Scientist: The target is a SycD/LcrH family type III secretion system chaperone from Gammaproteobacteria.

Target sequence: MDLNDQKMLADYLKRGGSMKILCEMDESALETVYNYAFQLFENGQLNEAHRLFYFLANMDQWNFDYLLALGICCQKMGEHEQAIYCFSRSGQRELSDPRSSYYAGLSYQCLGNKQYARKAFNAAVQWCSDKPEYQDLKLKISAALARTMLEI

Starting minibinder: MELSEEEKEEAIKLLRDIFDVFREVSKENPRSVYRLLYAFLFKIGFDIDDARDVMSEFQEKIREEEQ

Modelled complex:
């Protein structure tokens, strides 16, 4: 990129230009970055994976997959407040997907906030509904919810 | 507005931590990598002079490893 292209890009973003349009232009490159981040995460290289998911979530800040992955990565690193923030954002993006509420509930539980953990697990159970694709997940969430009631 | 010295340093650390990934992605589409990295730096608050300084360091490291 030459200086004129850099100035045009900076001005576009300063004027409120869409990052989403830029991400659509470079979708193939972003997908490759995401695949590398996922491989690092699976290999236990959490700091590097976190940096890449953080980059992705800043580039496409309402992308459900990026927000969920960043949140799960934070959760595995023990950064539960950051994880809950990510899951709040991913939940707003995909209201019917129970995973955001479920993972938020797990982080609230790790923080010792039983009231919010129950609230999050209840929401996740409701989003599972009676959909067969969520049957196993619903059982898992229901067990987690019951745990919060027994750990006074 | 302007980034603090600490905020700039955190962004530089981020790019260093993920350099190898962006180097690999740049082999197929270097224009996409540079556009995405500049956009990221502008998104988090770098002005053009500071972004060019950071990107100059990134480009220097790519040249050093190709030798």
């Amino acid at each position: 990129m030459d200086l004129n292209d850099q100035k045009m890009l900076a001005d576009y973003l300063k004027r409120g230009g869409s990052m989403k349009i830029l991400c659509e232009m470079d979708e193939s490159a972003l997908e490759t970055v995401y695949n590398y981040a996922f491989q690092l995460f699976e290999n236990g290289q959490l700091n590097e994976a976190h940096r890449l998911f953080y980059f992705l979530a800043n580039m496409d800040q309402w992308n459900f997959d990026y927000l969920l992955a960043l949140g799960i990565c934070c959760q595995k690193m023990g950064e539960h407040e950051q994880a809950i923030y990510c899951f709040s954002r991913s939940g707003q993006r995909e209201l019917s997907d129970p995973r955001s509420s479920y993972y938020a509930g797990l982080s609230y539980q790790c923080l010792g906030n039983k009231q919010y953990a129950r609230k999050a697990f209840n929401a996740a159970v409701q989003w599972c509904s009676d959909k067969p694709e969520y049957q196993d997940l619903k059982l898992k969430i229901s067990a987690a919810l019951a745990r919060t009631m027994l750990e006074i | 507005m302007e980034l603090s010295e600490e905020e700039k340093e955190e962004a530089i650390k981020l790019l260093r931590d993920i350099f190898d990934v962006f180097r690999e992605v740049s082999k197929e589409n270097p224009r996409s990598v540079y556009r995405l990295l500049y956009a990221f730096l502008f998104k988090i608050g770098f002005d053009i002079d500071d972004a060019r300084d950071v990107m100059s360091e990134f480009q220097e490291k790519i040249r050093e490893e190709e030798q």

Colleague: All structures and binding effects here are inferred by computation, not observed.

Scientist: The first round puts tyrosine in place of the binder's Lys43, which rests on target Met19, and valine in place of Ile48, which meets target Gln6 and Lys7. What is the net effect on binding?

Colleague: A large predicted loss. No reliable bound arrangement emerges, so neither edit can be singled out.

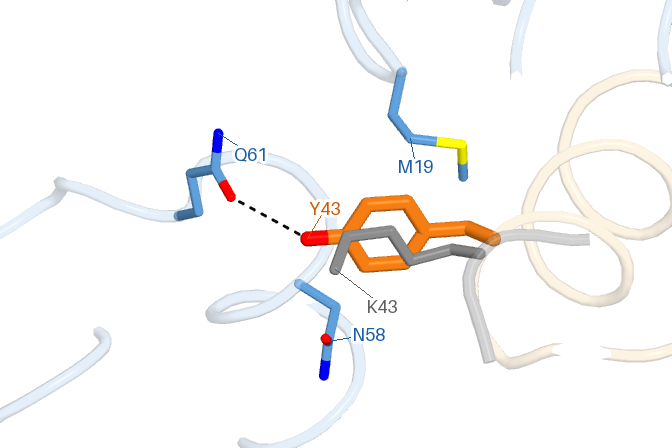
Tyrosine in place of Lys43 near Met19, Asn58 and Gln61, with the old side chain gray, the new orange and target residues blue. Here and below, any dashes link polar atoms that lie close in one sampled model; only those that persist from model to model count as bonds in the text.

Scientist: Take methionine in place of Val21, which touches target Tyr36 and Leu52, and glutamine in place of Tyr38, which hydrogen-bonds to target Gln6. Does that raise, lower or preserve binding?

Colleague: It lowers predicted binding sharply, and the binder's placement is uncertain. Crowding at 21 or losing the ring at 38 could be responsible.

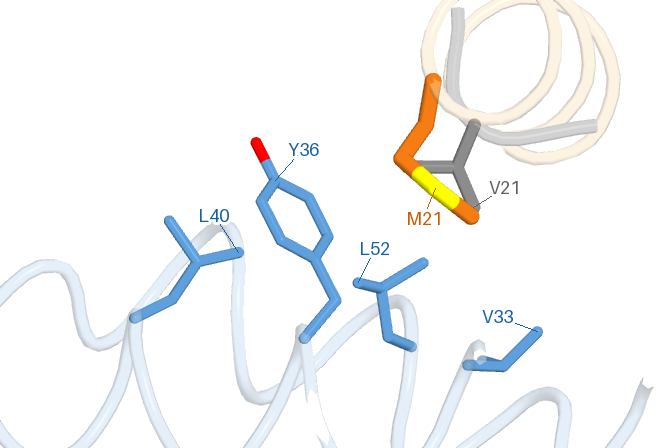
Methionine in place of Val21, near target Val33, Tyr36 and Leu52.

Scientist: What about threonine in place of Tyr38 and histidine in place of Ile48? Both originals lie against target Gln6.

Colleague: Negative, as modelled. Thr38 has no lasting contact, His48 only grazes Gln6, and the binder shifts. Together they probably loosen its hold on the target's first helix.

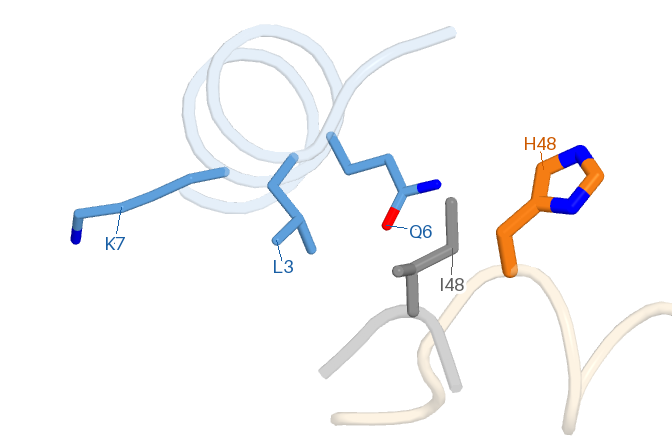
Histidine in place of Ile48, near target Leu3, Gln6 and Lys7.

Scientist: Helix 2 gets aspartate in place of Ser32, which hydrogen-bonds to target Asp26, and methionine in place of Leu37, which brushes target Phe55. Which way does binding go?

Colleague: Far downward, by prediction. Neither new residue holds a contact. Asp26 might repel another carboxylate, though the edits aren't separated.

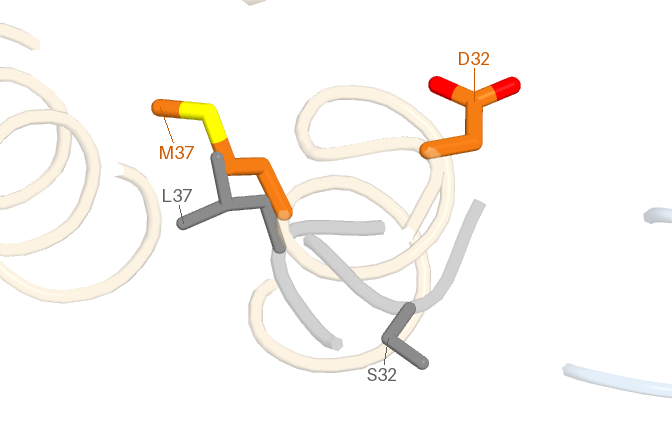
Aspartate in place of Ser32 and methionine in place of Leu37, with the old binder overlaid on the new pose.

Scientist: Helix 3 gets leucine in place of Ile48 and isoleucine in place of Arg52. Ile48 meets target Gln6 and Lys7; Arg52 touches Leu3 and hydrogen-bonds to Gln6. The net effect?

Colleague: A computed loss. The binder moves, Leu48 disengages, and Ile52 hardly reaches Gln6. Its side chain cannot hydrogen-bond, which may contribute.

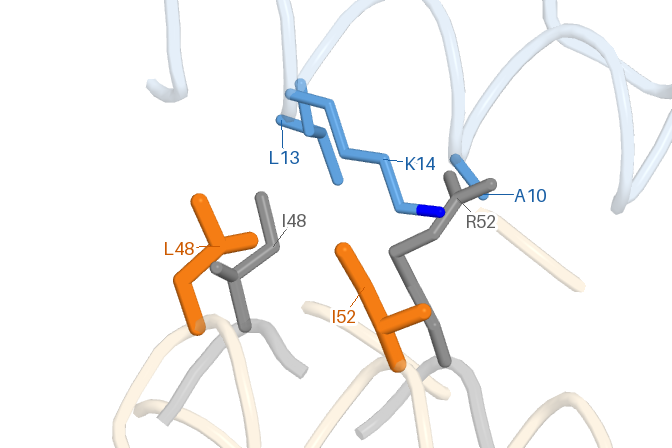
Leucine in place of Ile48 and isoleucine in place of Arg52, with the old binder overlaid on the new pose, near target Ala10, Leu13 and Lys14.

Scientist: Consider tyrosine in place of Ala39, beside target Met19, and histidine in place of Phe40, which contacts target Tyr54, Phe55, Asn58 and Met59. Is binding preserved?

Colleague: The prediction lowers it greatly and yields no dependable complex. Tyrosine may be too bulky, or histidine too polar for that largely hydrophobic patch.

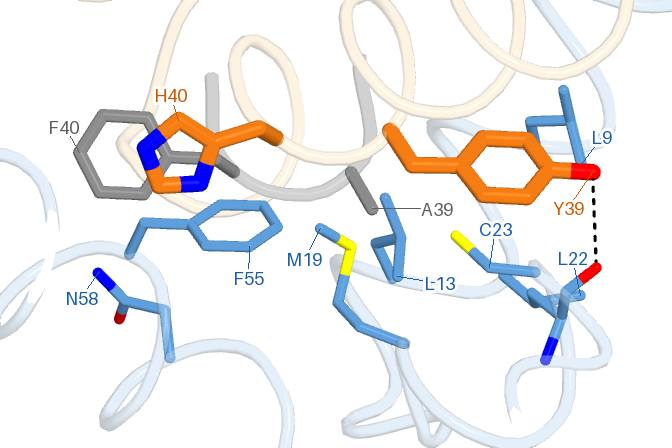
Tyrosine in place of Ala39 and histidine in place of Phe40, near target Met19, Phe55 and Asn58.

Scientist: What's the effect of leucine in place of Phe22, which sits in helix 1 against target Val33 and Phe55?

Colleague: Strongly negative in the prediction. Leucine keeps both partners, so local contacts don't explain it, although binder Glu24, Ser32 and Leu36 each lose some packing.

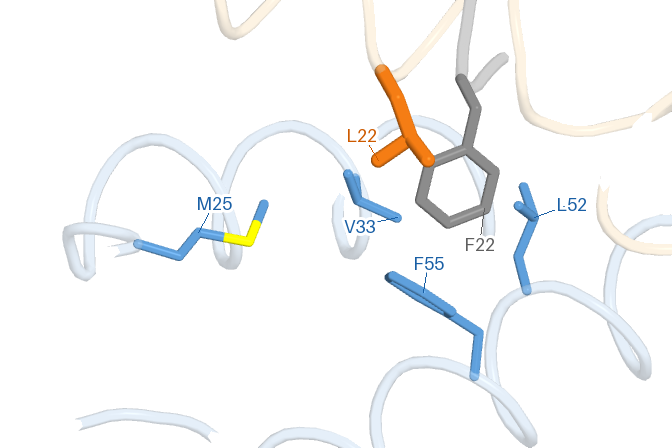
Leucine in place of Phe22, near target Val33 and Phe55.

Scientist: Where does glutamine in place of Glu10, a helix 1 residue with no stable target contact, push binding?

Colleague: Steeply downward, as computed. Gln10 makes no stable contact either. Binder Ile18 trades target Arg51 and Leu52 for Phe55, but the cause of the drop is unclear.

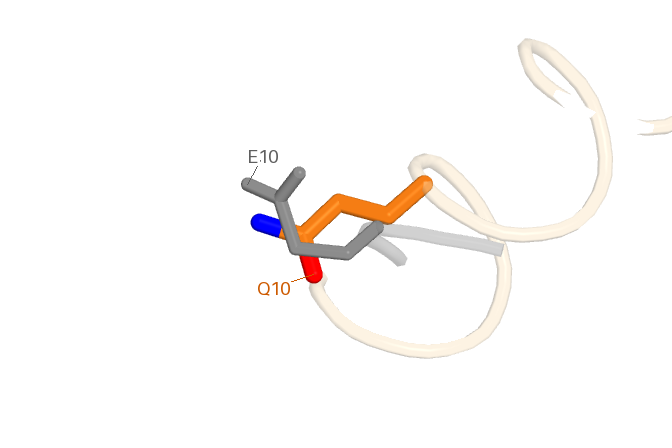
Glutamine in place of Glu10, with the old binder overlaid on the new pose.

Scientist: Now threonine in place of Asp17, which forms a salt bridge with target Arg51, and leucine in place of Ala39, which touches target Met19. What's the net effect?

Colleague: A predicted gain, so both enter the parent sequence. Thr17 hydrogen-bonds to Arg51 and nestles against Glu48 and Leu52. Leu39 reaches target Leu9, Leu13, Met19, Leu22 and Cys23. Filling that hydrophobic pocket plausibly helps, but the credit can't be divided.

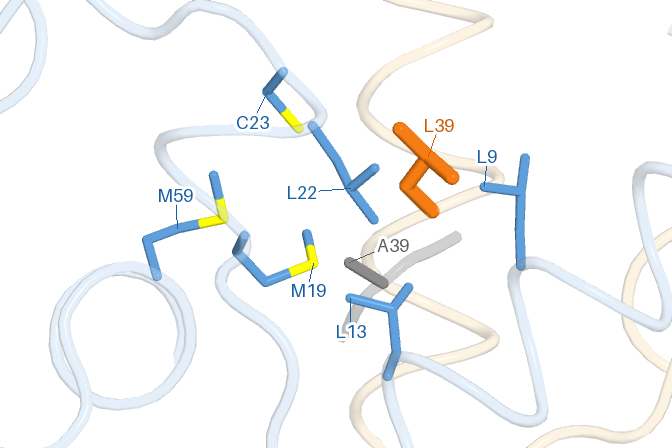
Leucine in place of Ala39, near target Leu9, Leu13, Met19, Leu22 and Cys23.

Scientist: Next come alanine in place of Val21, now touching target Val33, Tyr36 and Leu52, and aspartate in place of Glu24, now without a steady partner. Is binding raised or lowered?

Colleague: Raised, the prediction says, and both carry forward. Ala21 keeps Tyr36 and Leu52, while Asp24 skims Tyr36. Shorter side chains may let helix 1 seat better, though either edit could be responsible.

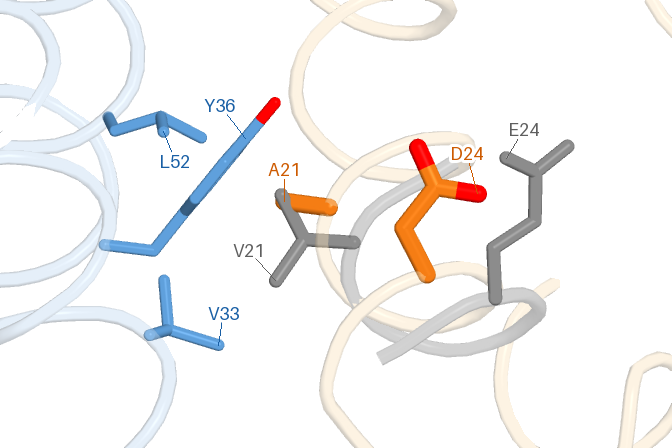
Alanine in place of Val21 and aspartate in place of Glu24, near target Val33, Tyr36 and Leu52.

Scientist: How does glutamate in place of Asp47 fare? That loop residue just brushes target Lys14.

Colleague: Neutral, as modelled, so Asp47 stays. The longer side chain forms a salt bridge with Lys14, but water probably competes with it and leaves little benefit.

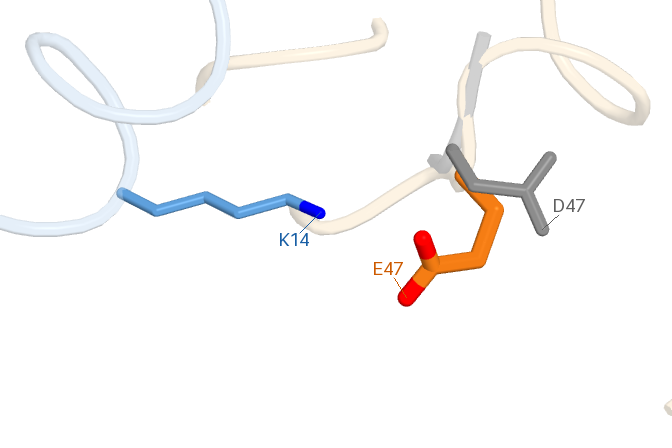
Glutamate in place of Asp47, near target Lys14.

Scientist: And tyrosine in place of Lys43, alone? Lysine now lies along target Leu13, Met19 and Asn58, hydrogen-bonding to Gln61 and the Gly17 backbone. Which direction?

Colleague: Downward, by prediction. Tyrosine keeps the packing but neither hydrogen bond, and binder Leu39 loses several partners. A flexible chain with an amino tip seems to suit this site better than a ring.

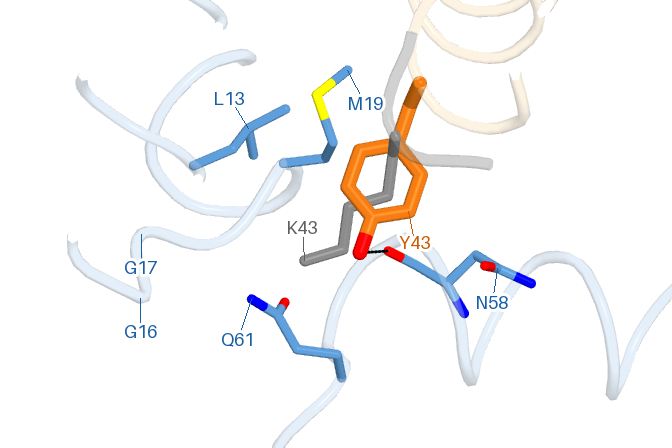
Tyrosine in place of Lys43, near target Gly17, Met19, Asn58 and Gln61.

Scientist: What's the net result of serine in place of Ala21, against target Tyr36 and Leu52, with glutamate in place of Phe42, against target Ala10 and Leu13?

Colleague: A heavy predicted loss, with no trustworthy docking. Both bring polar groups to nonpolar contacts, where shedding water is probably costly.

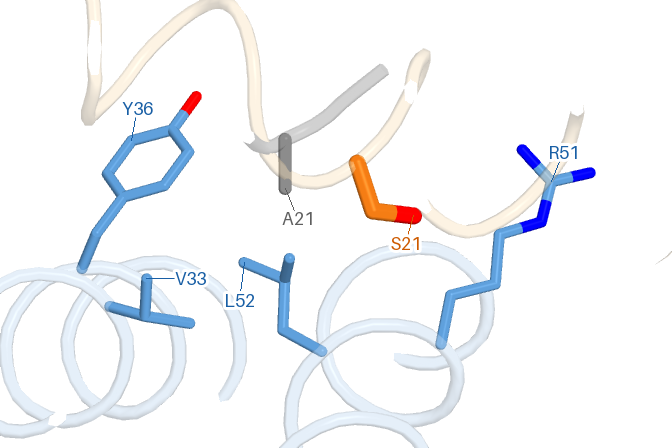
Serine in place of Ala21, near target Tyr36 and Leu52.

Scientist: Does leucine in place of Phe22 raise or lower binding in the current parent sequence? The ring still meets target Val33 and Phe55.

Colleague: It raises predicted binding and is kept. Leu22 touches only Phe55, and binder Ser26 gains a hydrogen bond to the backbone of target Ala29. This edit hurt earlier, so its value apparently depends on the intervening changes, perhaps neighboring Ala21.

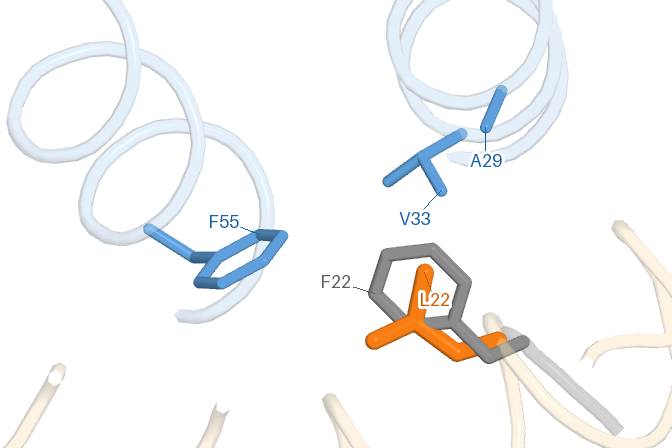
Leucine in place of Phe22, near target Ala29, Val33 and Phe55.

Scientist: What's the effect of tyrosine in place of Lys13, which grazes target Arg51, with glutamine in place of Ile48, which contacts target Leu3, Gln6 and Lys7?

Colleague: Very negative, as computed. Tyr13 still only grazes Arg51. Gln48 hydrogen-bonds to Gln6 but gives up isoleucine's packing, possibly a poor trade, though the edit isn't isolated.

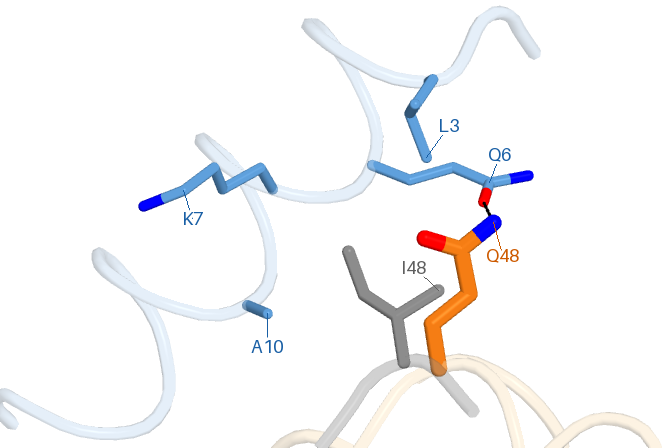
Glutamine in place of Ile48, near target Leu3, Gln6 and Lys7.

Scientist: Which way does isoleucine in place of Leu39 push binding? Leucine currently touches target Leu9, Leu13 and Met19.

Colleague: Far downward in the prediction. Isoleucine loses Leu13 while adding target Leu22, Cys23 and Met59, and helix 1 loses contacts with Phe55, Tyr36 and Ala29. Branching nearer the backbone may change how the whole binder sits.

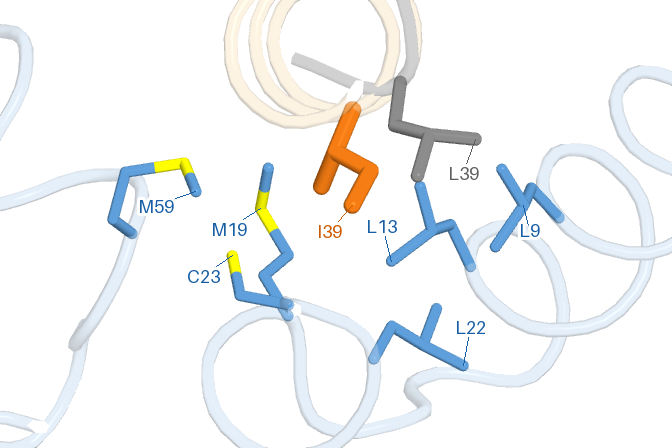
Isoleucine in place of Leu39, near target Leu9, Leu13, Met19 and Met59.

Scientist: A binder loop gets aspartate in place of Gly45, which skims target Lys14, and glutamate in place of Phe46, whose backbone hydrogen-bonds to that lysine. The net effect?

Colleague: A large computed loss, with no convincing bound position. Despite the nearby positive charge, the turn may need glycine's flexibility or phenylalanine's support.

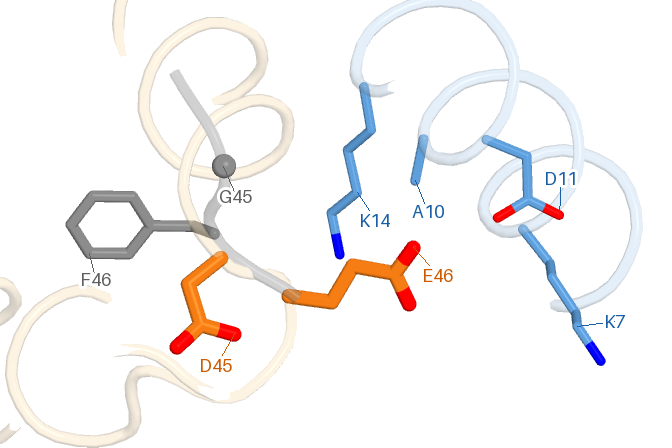
Aspartate in place of Gly45 and glutamate in place of Phe46, overlaid on the earlier pose near target Asp11 and Lys14.

Scientist: Does asparagine in place of the binder's Leu22, which rests on target Phe55, raise, lower or preserve binding?

Colleague: It lowers predicted binding greatly. Asn22 makes only glancing contact with target Met25, Val33 and Phe55, and the Ser26 hydrogen bond disappears. An amide likely suits this greasy surface poorly.

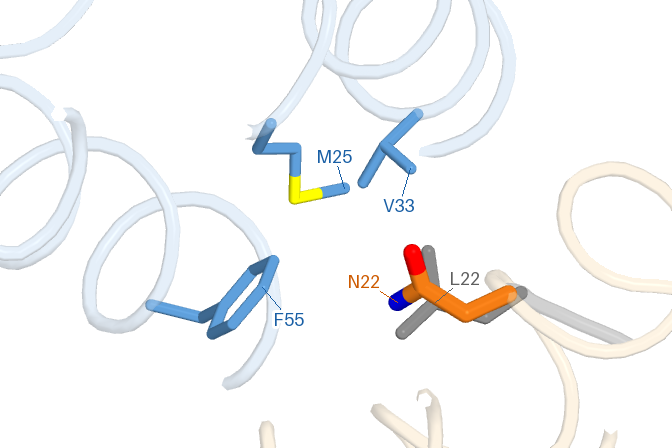
Asparagine in place of Leu22, near target Met25, Val33 and Phe55.

Scientist: Which design comes out best overall?

Colleague: The one carrying Thr17, Ala21, Leu22, Asp24 and Leu39. It is predicted to bind far better than the start, with a confidently modelled interface.

Final sequence: MELSEEEKEEAIKLLRTIFDALRDVSKENPRSVYRLLYLFLFKIGFDIDDARDVMSEFQEKIREEEQ

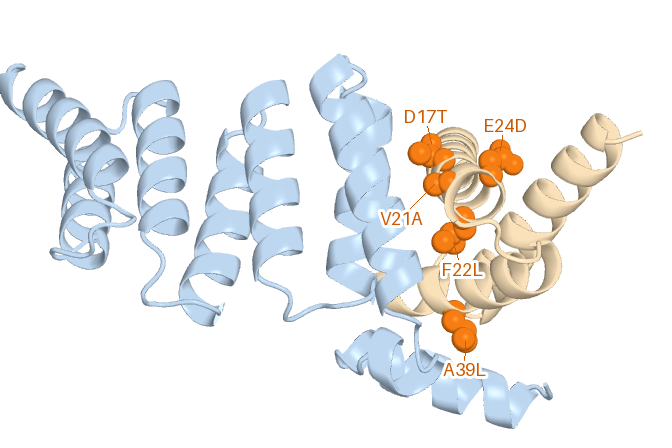
The final complex, with the target pale blue, the binder pale orange and changed side chains as orange spheres.

Scientist: What does this target want from a binder?

Colleague: The predictions favor a hydrophobic center on helix 2: leucine at 39 against target Leu9, Leu13 and Met19, flanked by Phe40 on Tyr54 and Phe55, and Phe42 on Ala10 and Leu13. Helix 1 does best with threonine at 17 by target Arg51, a small nonpolar residue at 21 by Tyr36 and, in that setting, leucine at 22 on Phe55. Lys43 supplies hydrogen bonds to target Gly17 and Gln61, while Tyr38 and Ile48 hold the region around Gln6.

They disfavor isoleucine at 39, tyrosine at 43 and asparagine at 22. Paired edits also caution against polar groups at 21, 40, 42 and 48, or acids at 45 and 46. An extra salt bridge or more contacts need not improve predicted binding.